User: Which surface of the target does this nanobody cover?

Target: MSDTGNGRSTVERALSIARTGTARSIADIRTQLRNEGYDSVEPETAGQSIKVQLKKLIAARLAESGTP

Starting binder: QVQLQESGGGLVQAGGSLRLSCAASGTIDGILAMGWYRQAPGKEREFVAAIIFFIEKKYADSVKGRFTISRDNAKNTVYLQMNSLKPEDTAVYYCAVLIFGANGDDLESYWGQGTQVTVSS

Predicted structure:
């Protein structure tokens, strides 16, 4: 039960989008997840822990871009 | 609304040092990162260094080992210590912050007016 693939899949893709994509907000990540066909996008990305992780990854990527 | 005040720029000879400061004020809750960027005449703005609060520091390859970013945790102020300066470091240096809006989901960026650093040979 604790290692179901469904929740991990959505969260894992969200982290990947934040780390390497072009998203500039959590809303951008959620939009891309919905466009890619993921279910339960908002519930899976609403927790404070996951939001902090996404914000950190977005900030780190944007800070290095020269156009944050 | 965030205001950024940069200071510490100036004219220095090659091999010298400068220390830039950037103080953030206003609605500063939720600042996630502060960084330094530079733009030389006729060139695109480039990343220099950033600190993601409580986590990590990042540097452009061209400044590693010479520049150090640091933060005063009691203030929303970051510093850029620039050592072993070269003429190619000549640029306007800008401070920028990444901050979340009031609801916590939207990232926003704010920029300072810039401070000139000129390194003569």

Advisor: It covers mainly the last helix and the tail of a KfrA N-terminal DNA-binding domain-containing protein from Sphingomonas. All structures and binding outcomes here are computed predictions, not measurements. Numbering is sequential along each chain, with no antibody scheme.

User: Take the starting binder as the parent sequence. The first mutant changes Ile52 to Tyr, Phe100 to Met, Asp105 to Ser and Ser109 to Gly. Does predicted binding go down?

Advisor: Ile52 rests on target Ala60 and Phe100 on target Lys55, Asp105 grazes target Ser25 and Ile26, and Ser109 hydrogen-bonds to the backbone of target Pro68. Yes, predicted binding drops sharply. No reliable pose emerges, and no single change can be blamed.

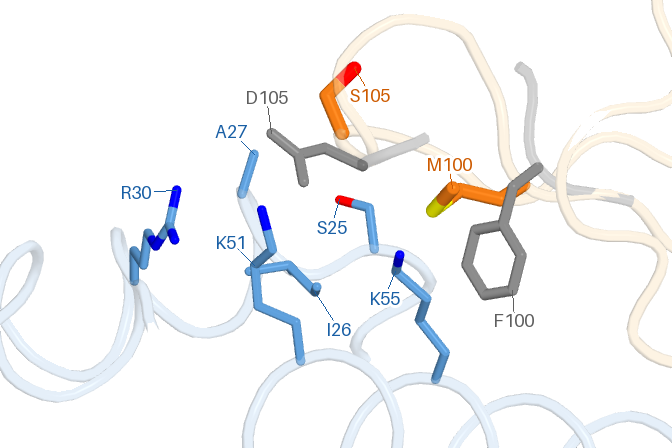
Asp105 to Ser and Phe100 to Met, with old side chains gray, new ones orange, and target residues including Ser25 and Lys55 blue. Dashes in these pictures mark polar contacts in a single prediction; some don't hold up in repeat predictions, and the text doesn't count them.

User: Do Ala33 to Glu, Glu56 to Asp and Asp105 to Met favour binding or disfavour it?

Advisor: The old residues only brush the target, at its Ala59, Lys56, Ser25 and Ile26. The changes strongly disfavour predicted binding. The pose is uncertain, though a charge beside nonpolar target Ala59 may be costly.

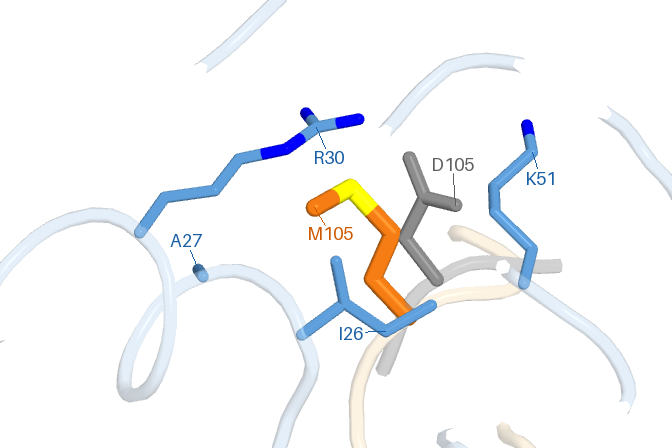
Asp105 to Met, with target Ile26, Arg30 and Lys51.

User: Does Ser109 to Lys make the binder stick better?

Advisor: Ser109 bonds to the backbone of target Pro68. No, predicted binding is worse. There is no dependable pose, but a long, positive side chain may sit poorly beside that proline.

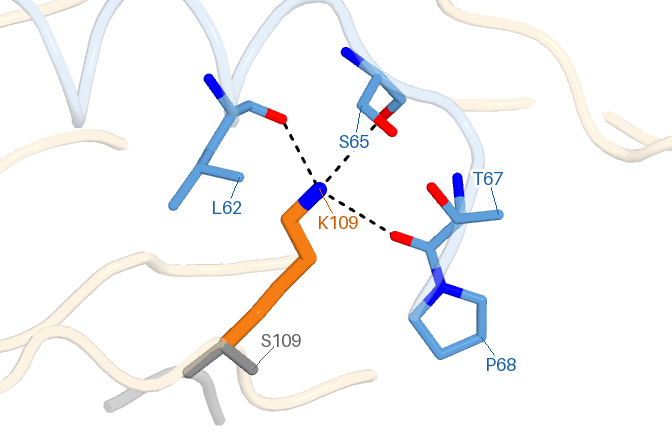
Ser109 to Lys, with target Leu62, Thr67 and Pro68.

User: After Phe53 to Leu, does binding go down?

Advisor: Phe53, in CDR2, has no lasting target contact. No, predicted binding stays level. Leucine reaches target Lys56, apparently for little gain, and the parent sequence stays.

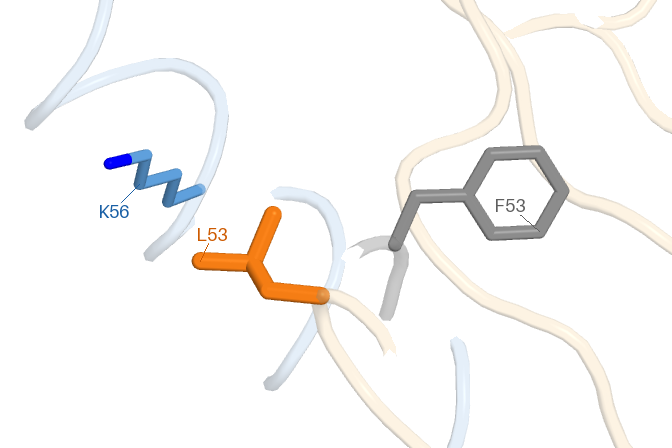
Phe53 to Leu, with target Lys56.

User: Do Gly30 to Asn, Phe53 to Leu, Phe100 to Glu and Leu107 to Val favour binding or disfavour it?

Advisor: Gly30 and Phe53 lack stable contacts, Phe100 lies against target Lys55, and Leu107 grazes target Arg24. The changes favour predicted binding, and all four enter the parent sequence. Glu100 forms a salt bridge with target Lys55, and Leu53 meets target Lys56. Val107 makes a backbone-to-backbone hydrogen bond with target Arg24 and touches target Ile58 and Leu62, while Asn30 stays free. Charge pairing and a closer CDR3 fit probably help, though neither is isolated.

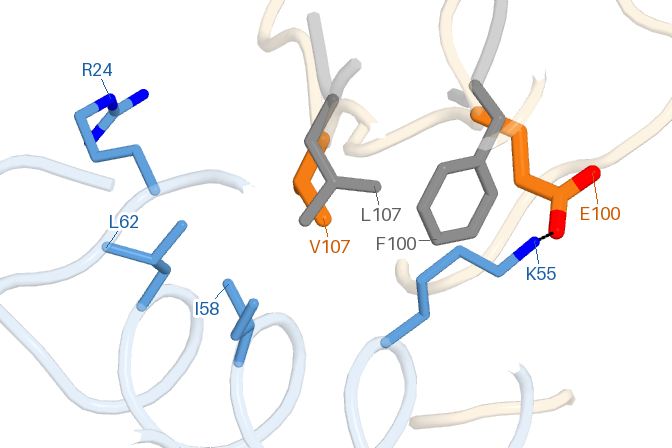
Leu107 to Val and Phe100 to Glu, with target Arg24, Lys55, Ile58 and Leu62.

User: Do Leu53 to Met, Ala96 to Val, Gly104 to His and Ser109 to Asn make it stick better?

Advisor: Leu53 touches target Lys56, and Gly104 has a backbone hydrogen bond to target Lys55. Ala96 skims target Pro68, to which Ser109 bonds. No, predicted binding is far worse. Without a trustworthy pose, the cause is unclear.

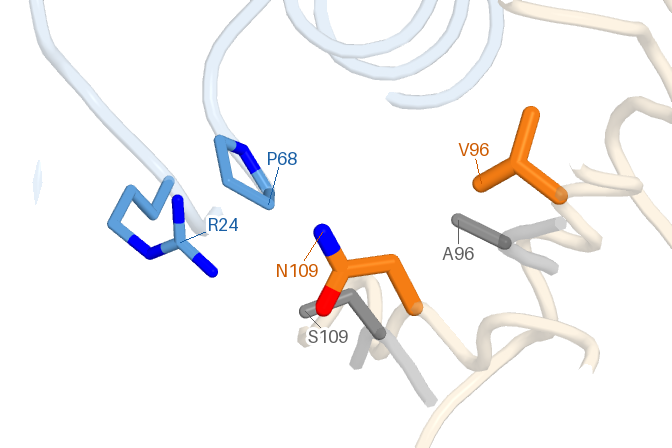
Ser109 to Asn and Ala96 to Val, with target Arg24 and Pro68.

User: After Glu56 to Trp, Leu98 to Val and Ser109 to Ile, does binding fall?

Advisor: Glu56 brushes target Lys56, Leu98 covers target Ala59, Leu62, Ala63 and Pro68, and Ser109 bonds to that proline. Yes, predicted binding falls steeply. The pose is unresolved, but valine may be too short to cover that nonpolar patch.

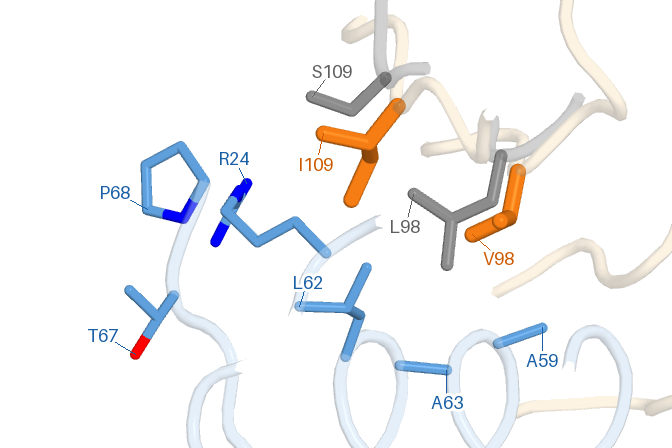
Leu98 to Val and Ser109 to Ile, with target Ala59, Leu62, Ala63 and Pro68.

User: Do Leu32 to Phe, Ala96 to Val, Leu98 to Gln and Gly104 to Arg favour binding or disfavour it?

Advisor: Leu32 touches target Ala59, Ala96 skims target Pro68, Leu98 covers the nonpolar patch, and Gly104 bonds to target Lys55. The changes heavily disfavour predicted binding. No clear pose forms; polar glutamine on that patch is one suspect.

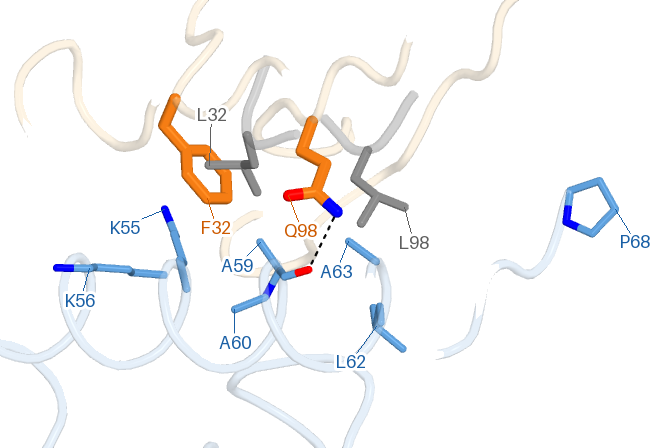
Leu98 to Gln and Leu32 to Phe, with target Lys55, Ala59 and Leu62.

User: Does Asp105 to Arg make it stick better?

Advisor: Asp105 now touches target Ile26, pairs with its backbone, and forms a salt bridge with target Lys51. Yes, predicted binding improves, and Arg105 joins the parent sequence. Those contacts give way to a backbone hydrogen bond to target Ser25. Binder Ile52 gains target Lys56 and Ala59, while binder Leu32, Leu98 and Val107 lose some packing. The binder may settle more comfortably, but the contacts do not clearly explain the gain.

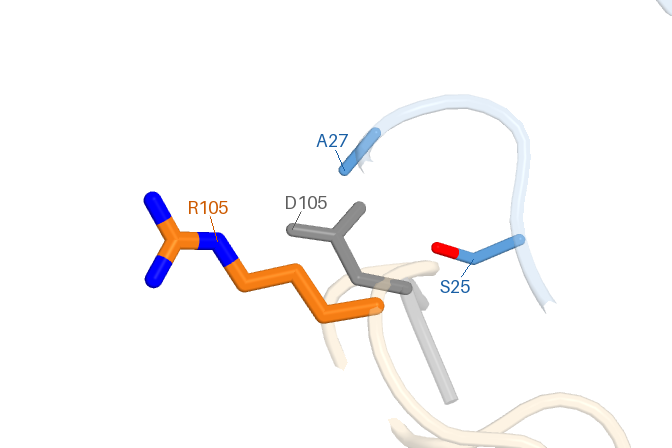
Asp105 to Arg, with the old binder overlaid on the new pose near target Ser25 and Ala27.

User: After Lys57 to Leu, does binding go down?

Advisor: Lys57 has no regular partner on the target. No, predicted binding stays level. Leucine finds none either, which probably explains it, although binder Val107 gains packing against target Arg24. The change is not kept.

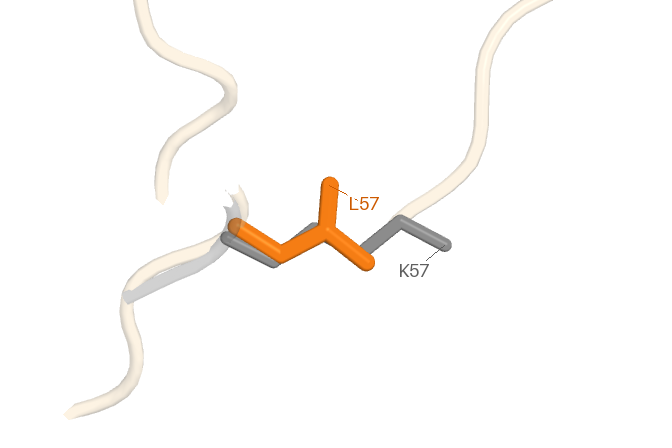
Lys57 to Leu, with no target residue near enough to draw.

User: Do Glu56 to Gly, Leu98 to Ala, Glu100 to Asp and Ser109 to Gly favour binding or disfavour it?

Advisor: Glu56 grazes target Lys56, Leu98 covers target Leu62, Ala63 and Pro68, Glu100 pairs with target Lys55, and Ser109 bonds to target Pro68. The changes strongly disfavour predicted binding. The pose is unreliable, perhaps because every side chain gets shorter and several contacts slip out of reach.

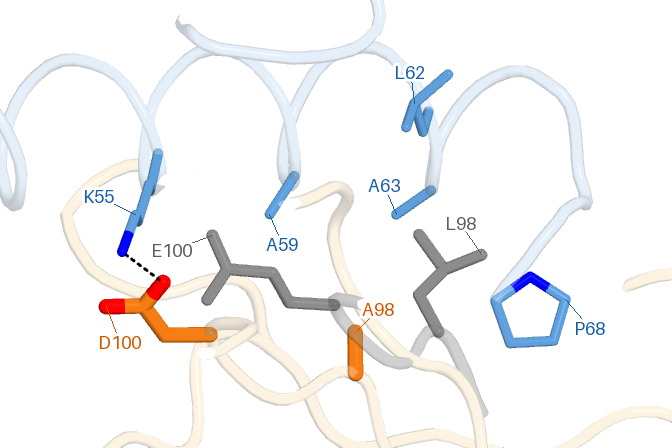
Leu98 to Ala and Glu100 to Asp, with target Lys55, Leu62 and Pro68.

User: Do Ala33 to Phe, Lys58 to Arg, Ile99 to Lys and Ser109 to Ile make it stick better?

Advisor: Ala33 just reaches target Ala63, Lys58 leans on target Glu64, Ile99 has no stable contact, and Ser109 bonds to target Pro68. Yes, predicted binding improves, making this the parent sequence. Phe33 spreads over target Ala59, Leu62, Ala63 and Pro68, Ile109 rests on that proline, and Lys99 stays free. Salt bridges join Arg58 to target Glu64 and binder Glu56 to target Lys56. Binder Leu98 and Val107 lose packing, so the ring may be taking over the patch. Ile109 also appeared in a losing mutant, which suggests that the accompanying changes matter.

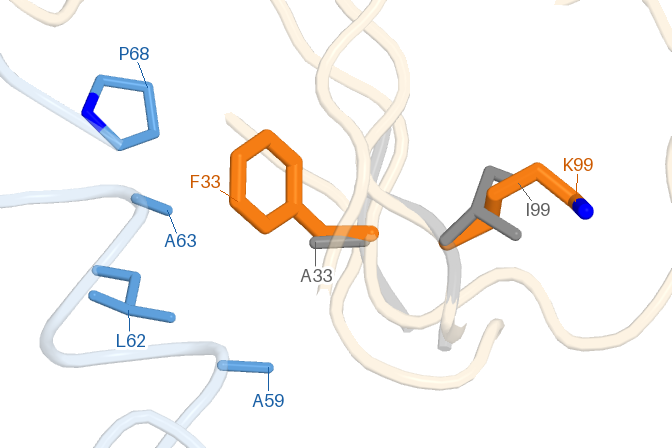
Ala33 to Phe and Ile99 to Lys, with target Ala59, Leu62, Ala63 and Pro68.

User: After Leu32 to Pro, Phe33 to Tyr, Leu98 to Val and Glu100 to Gln, does binding drop?

Advisor: Leu32 and Glu100 contact target Lys55, Phe33 covers the nonpolar patch, and Leu98 touches target Leu62. Yes, predicted binding drops a long way. No firm pose emerges. Glutamine cannot keep the salt bridge and proline may distort CDR1, but any of the four could contribute.

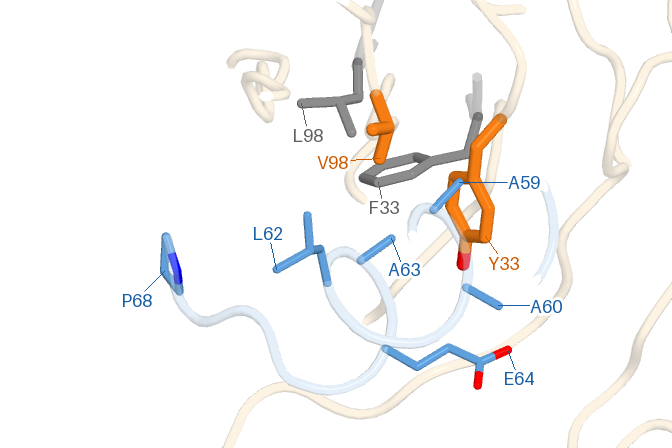
Phe33 to Tyr and Leu98 to Val, with target Leu62, Ala63 and Pro68.

User: Does Val107 to Thr favour binding or disfavour it?

Advisor: Val107 now only brushes target Arg24. Neither, the prediction suggests, so valine stays. Threonine hydrogen-bonds to that arginine, but lost packing on target Ala59 and Lys55 may offset the gain.

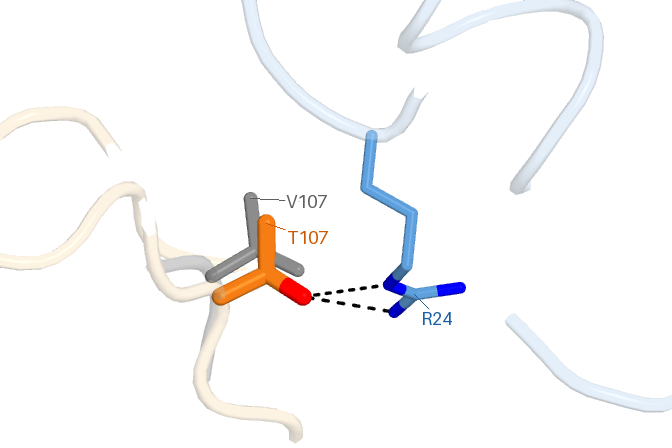
Val107 to Thr, with target Arg24.

User: Does Leu53 to Tyr make it stick better?

Advisor: Leu53 lies against target Lys55 and Lys56. No, predicted binding is worse. Tyrosine touches target Val52 and Lys56, and that lysine loses its packing with binder Ile52 and its salt bridge with binder Glu56. The larger ring may disturb its neighbours.

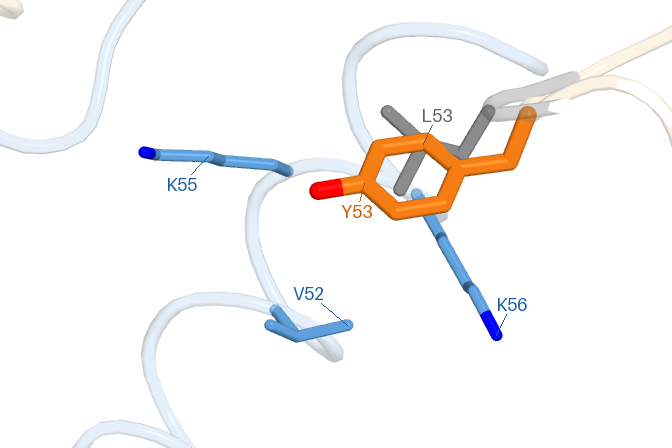
Leu53 to Tyr, with target Val52, Lys55 and Lys56.

User: After Ile28 to Leu, Arg58 to Lys, Val107 to Ala and Ile109 to Thr, does binding go down?

Advisor: Ile28 has no lasting contact, Arg58 pairs with target Glu64, Val107 grazes target Arg24, and Ile109 rests on target Pro68. Yes, predicted binding goes down. Lys58 keeps the salt bridge, and Ala107 and Thr109 add hydrogen bonds, while binder Glu100 loses packing on target Lys55. These contacts do not readily explain the decline.

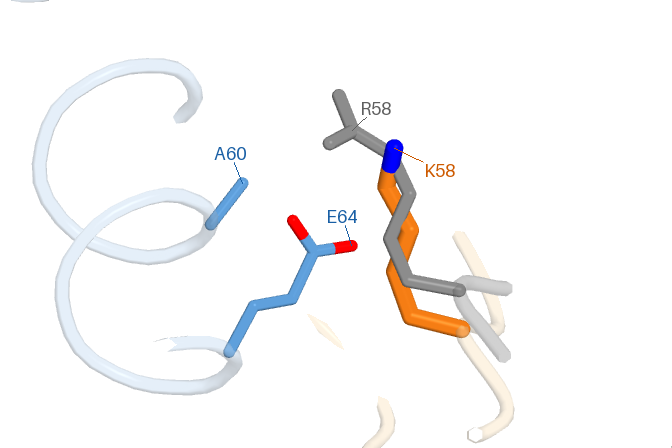
Arg58 to Lys, with target Ala60 and Glu64.

User: Do Phe54 to Gly, Ile55 to Gly and Gly101 to Ser favour binding or disfavour it?

Advisor: None of the old residues touches the target consistently. The changes favour predicted binding and enter the parent sequence. Gly54 merely skims target Lys56, while binder Phe33 loses target Ala59 and binder Glu56 loses its salt bridge. Contacts do not account for the gain; perhaps the glycines let CDR2 turn with less strain.

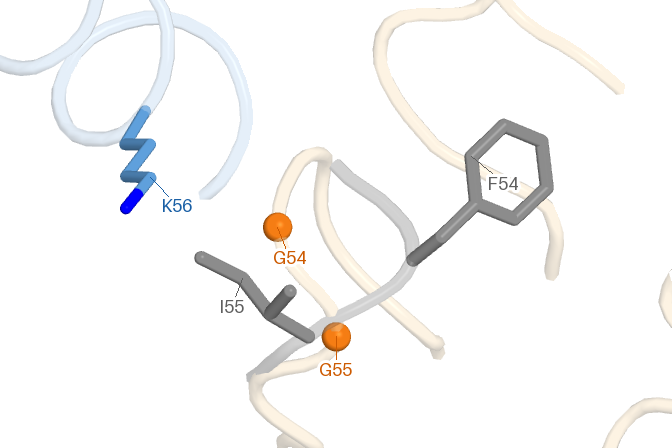
Phe54 to Gly and Ile55 to Gly, with the old binder overlaid on the new pose near target Lys56.

User: Do Leu32 to Ile, Ile52 to Leu and Arg105 to Gln make it stick better?

Advisor: Leu32 brushes target Lys55 and Ala59, Ile52 covers target Lys56, Ala59 and Ala60, and Arg105 bonds to target Ser25. No, predicted binding is much worse. Ile32 and binder Phe33 settle on target Ala59, but Leu52 misses target Lys56 and Gln105 loses the hydrogen bond. Either loss could matter.

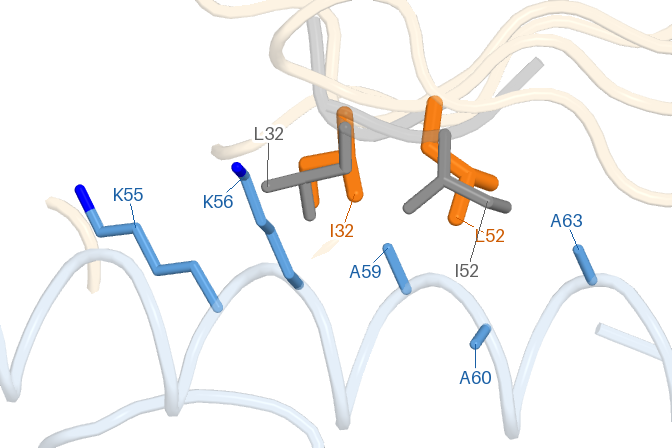
Ile52 to Leu and Leu32 to Ile, with target Lys56, Ala59 and Ala60.

User: After Phe33 to Ile, Leu98 to Tyr, Gly104 to Asn and Ile109 to Arg, does binding fall?

Advisor: Phe33, Leu98 and Ile109 together cover target Leu62, Ala63 and Pro68, and Gly104 grazes target Ser25. Yes, predicted binding falls sharply. Ile33 and binder Tyr37 no longer reach target Pro68, and Tyr98 hardly meets target Leu62. Poorer nonpolar packing probably outweighs the gains, which include a hydrogen bond from Arg109 to the proline's backbone.

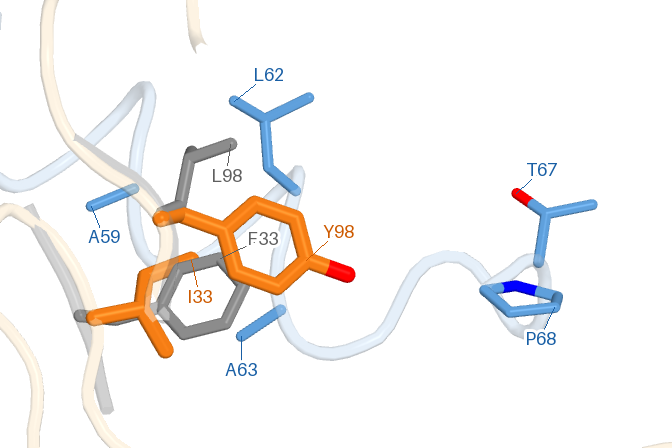
Phe33 to Ile and Leu98 to Tyr, with target Leu62, Ala63 and Pro68.

User: Which design is best overall, and what does this target want?

Advisor: The best is the parent sequence that took in Gly54, Gly55 and Ser101. It is predicted to bind far better than the starting binder, with a confidently modelled interface.

Final binder: QVQLQESGGGLVQAGGSLRLSCAASGTIDNILFMGWYRQAPGKEREFVAAIILGGEKRYADSVKGRFTISRDNAKNTVYLQMNSLKPEDTAVYYCAVLKESANGRDVEIYWGQGTQVTVSS

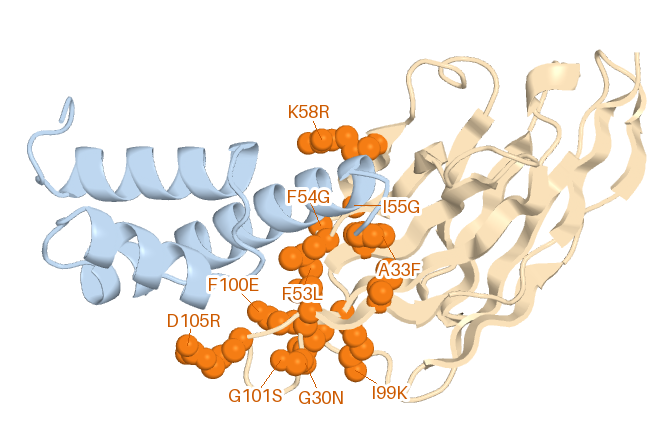
The final complex, with the target pale blue, the binder pale orange, and side chains that differ from the start as orange spheres.

The predictions favour nonpolar cover over target Leu62, Ala63 and Pro68, supplied by binder Phe33, Leu98 and Ile109 together with the framework aromatics Tyr37, Phe47 and Trp111. Those three were never varied, and Tyr37 also hydrogen-bonds to the backbone of target Ala63. Further along the helix, aliphatic Ile52 and Leu53 on the binder suit target Lys55, Lys56, Ala59 and Ala60.

Around this core they favour complementary charges, with binder Glu100 facing target Lys55 and binder Arg58 facing target Glu64. At the neighbouring loop, binder Arg105, the only change to improve predicted binding alone, meets target Ser25, and valine or threonine at binder position 107 suits target Arg24.

They disfavour tyrosine at binder position 53 and lysine at 109. Every mutant that replaces binder Leu98, Ile52 or Glu100 also fares far worse, though always alongside other changes, so keeping them is a more tentative lesson. Extra hydrogen bonds alone are no assurance of better predicted binding.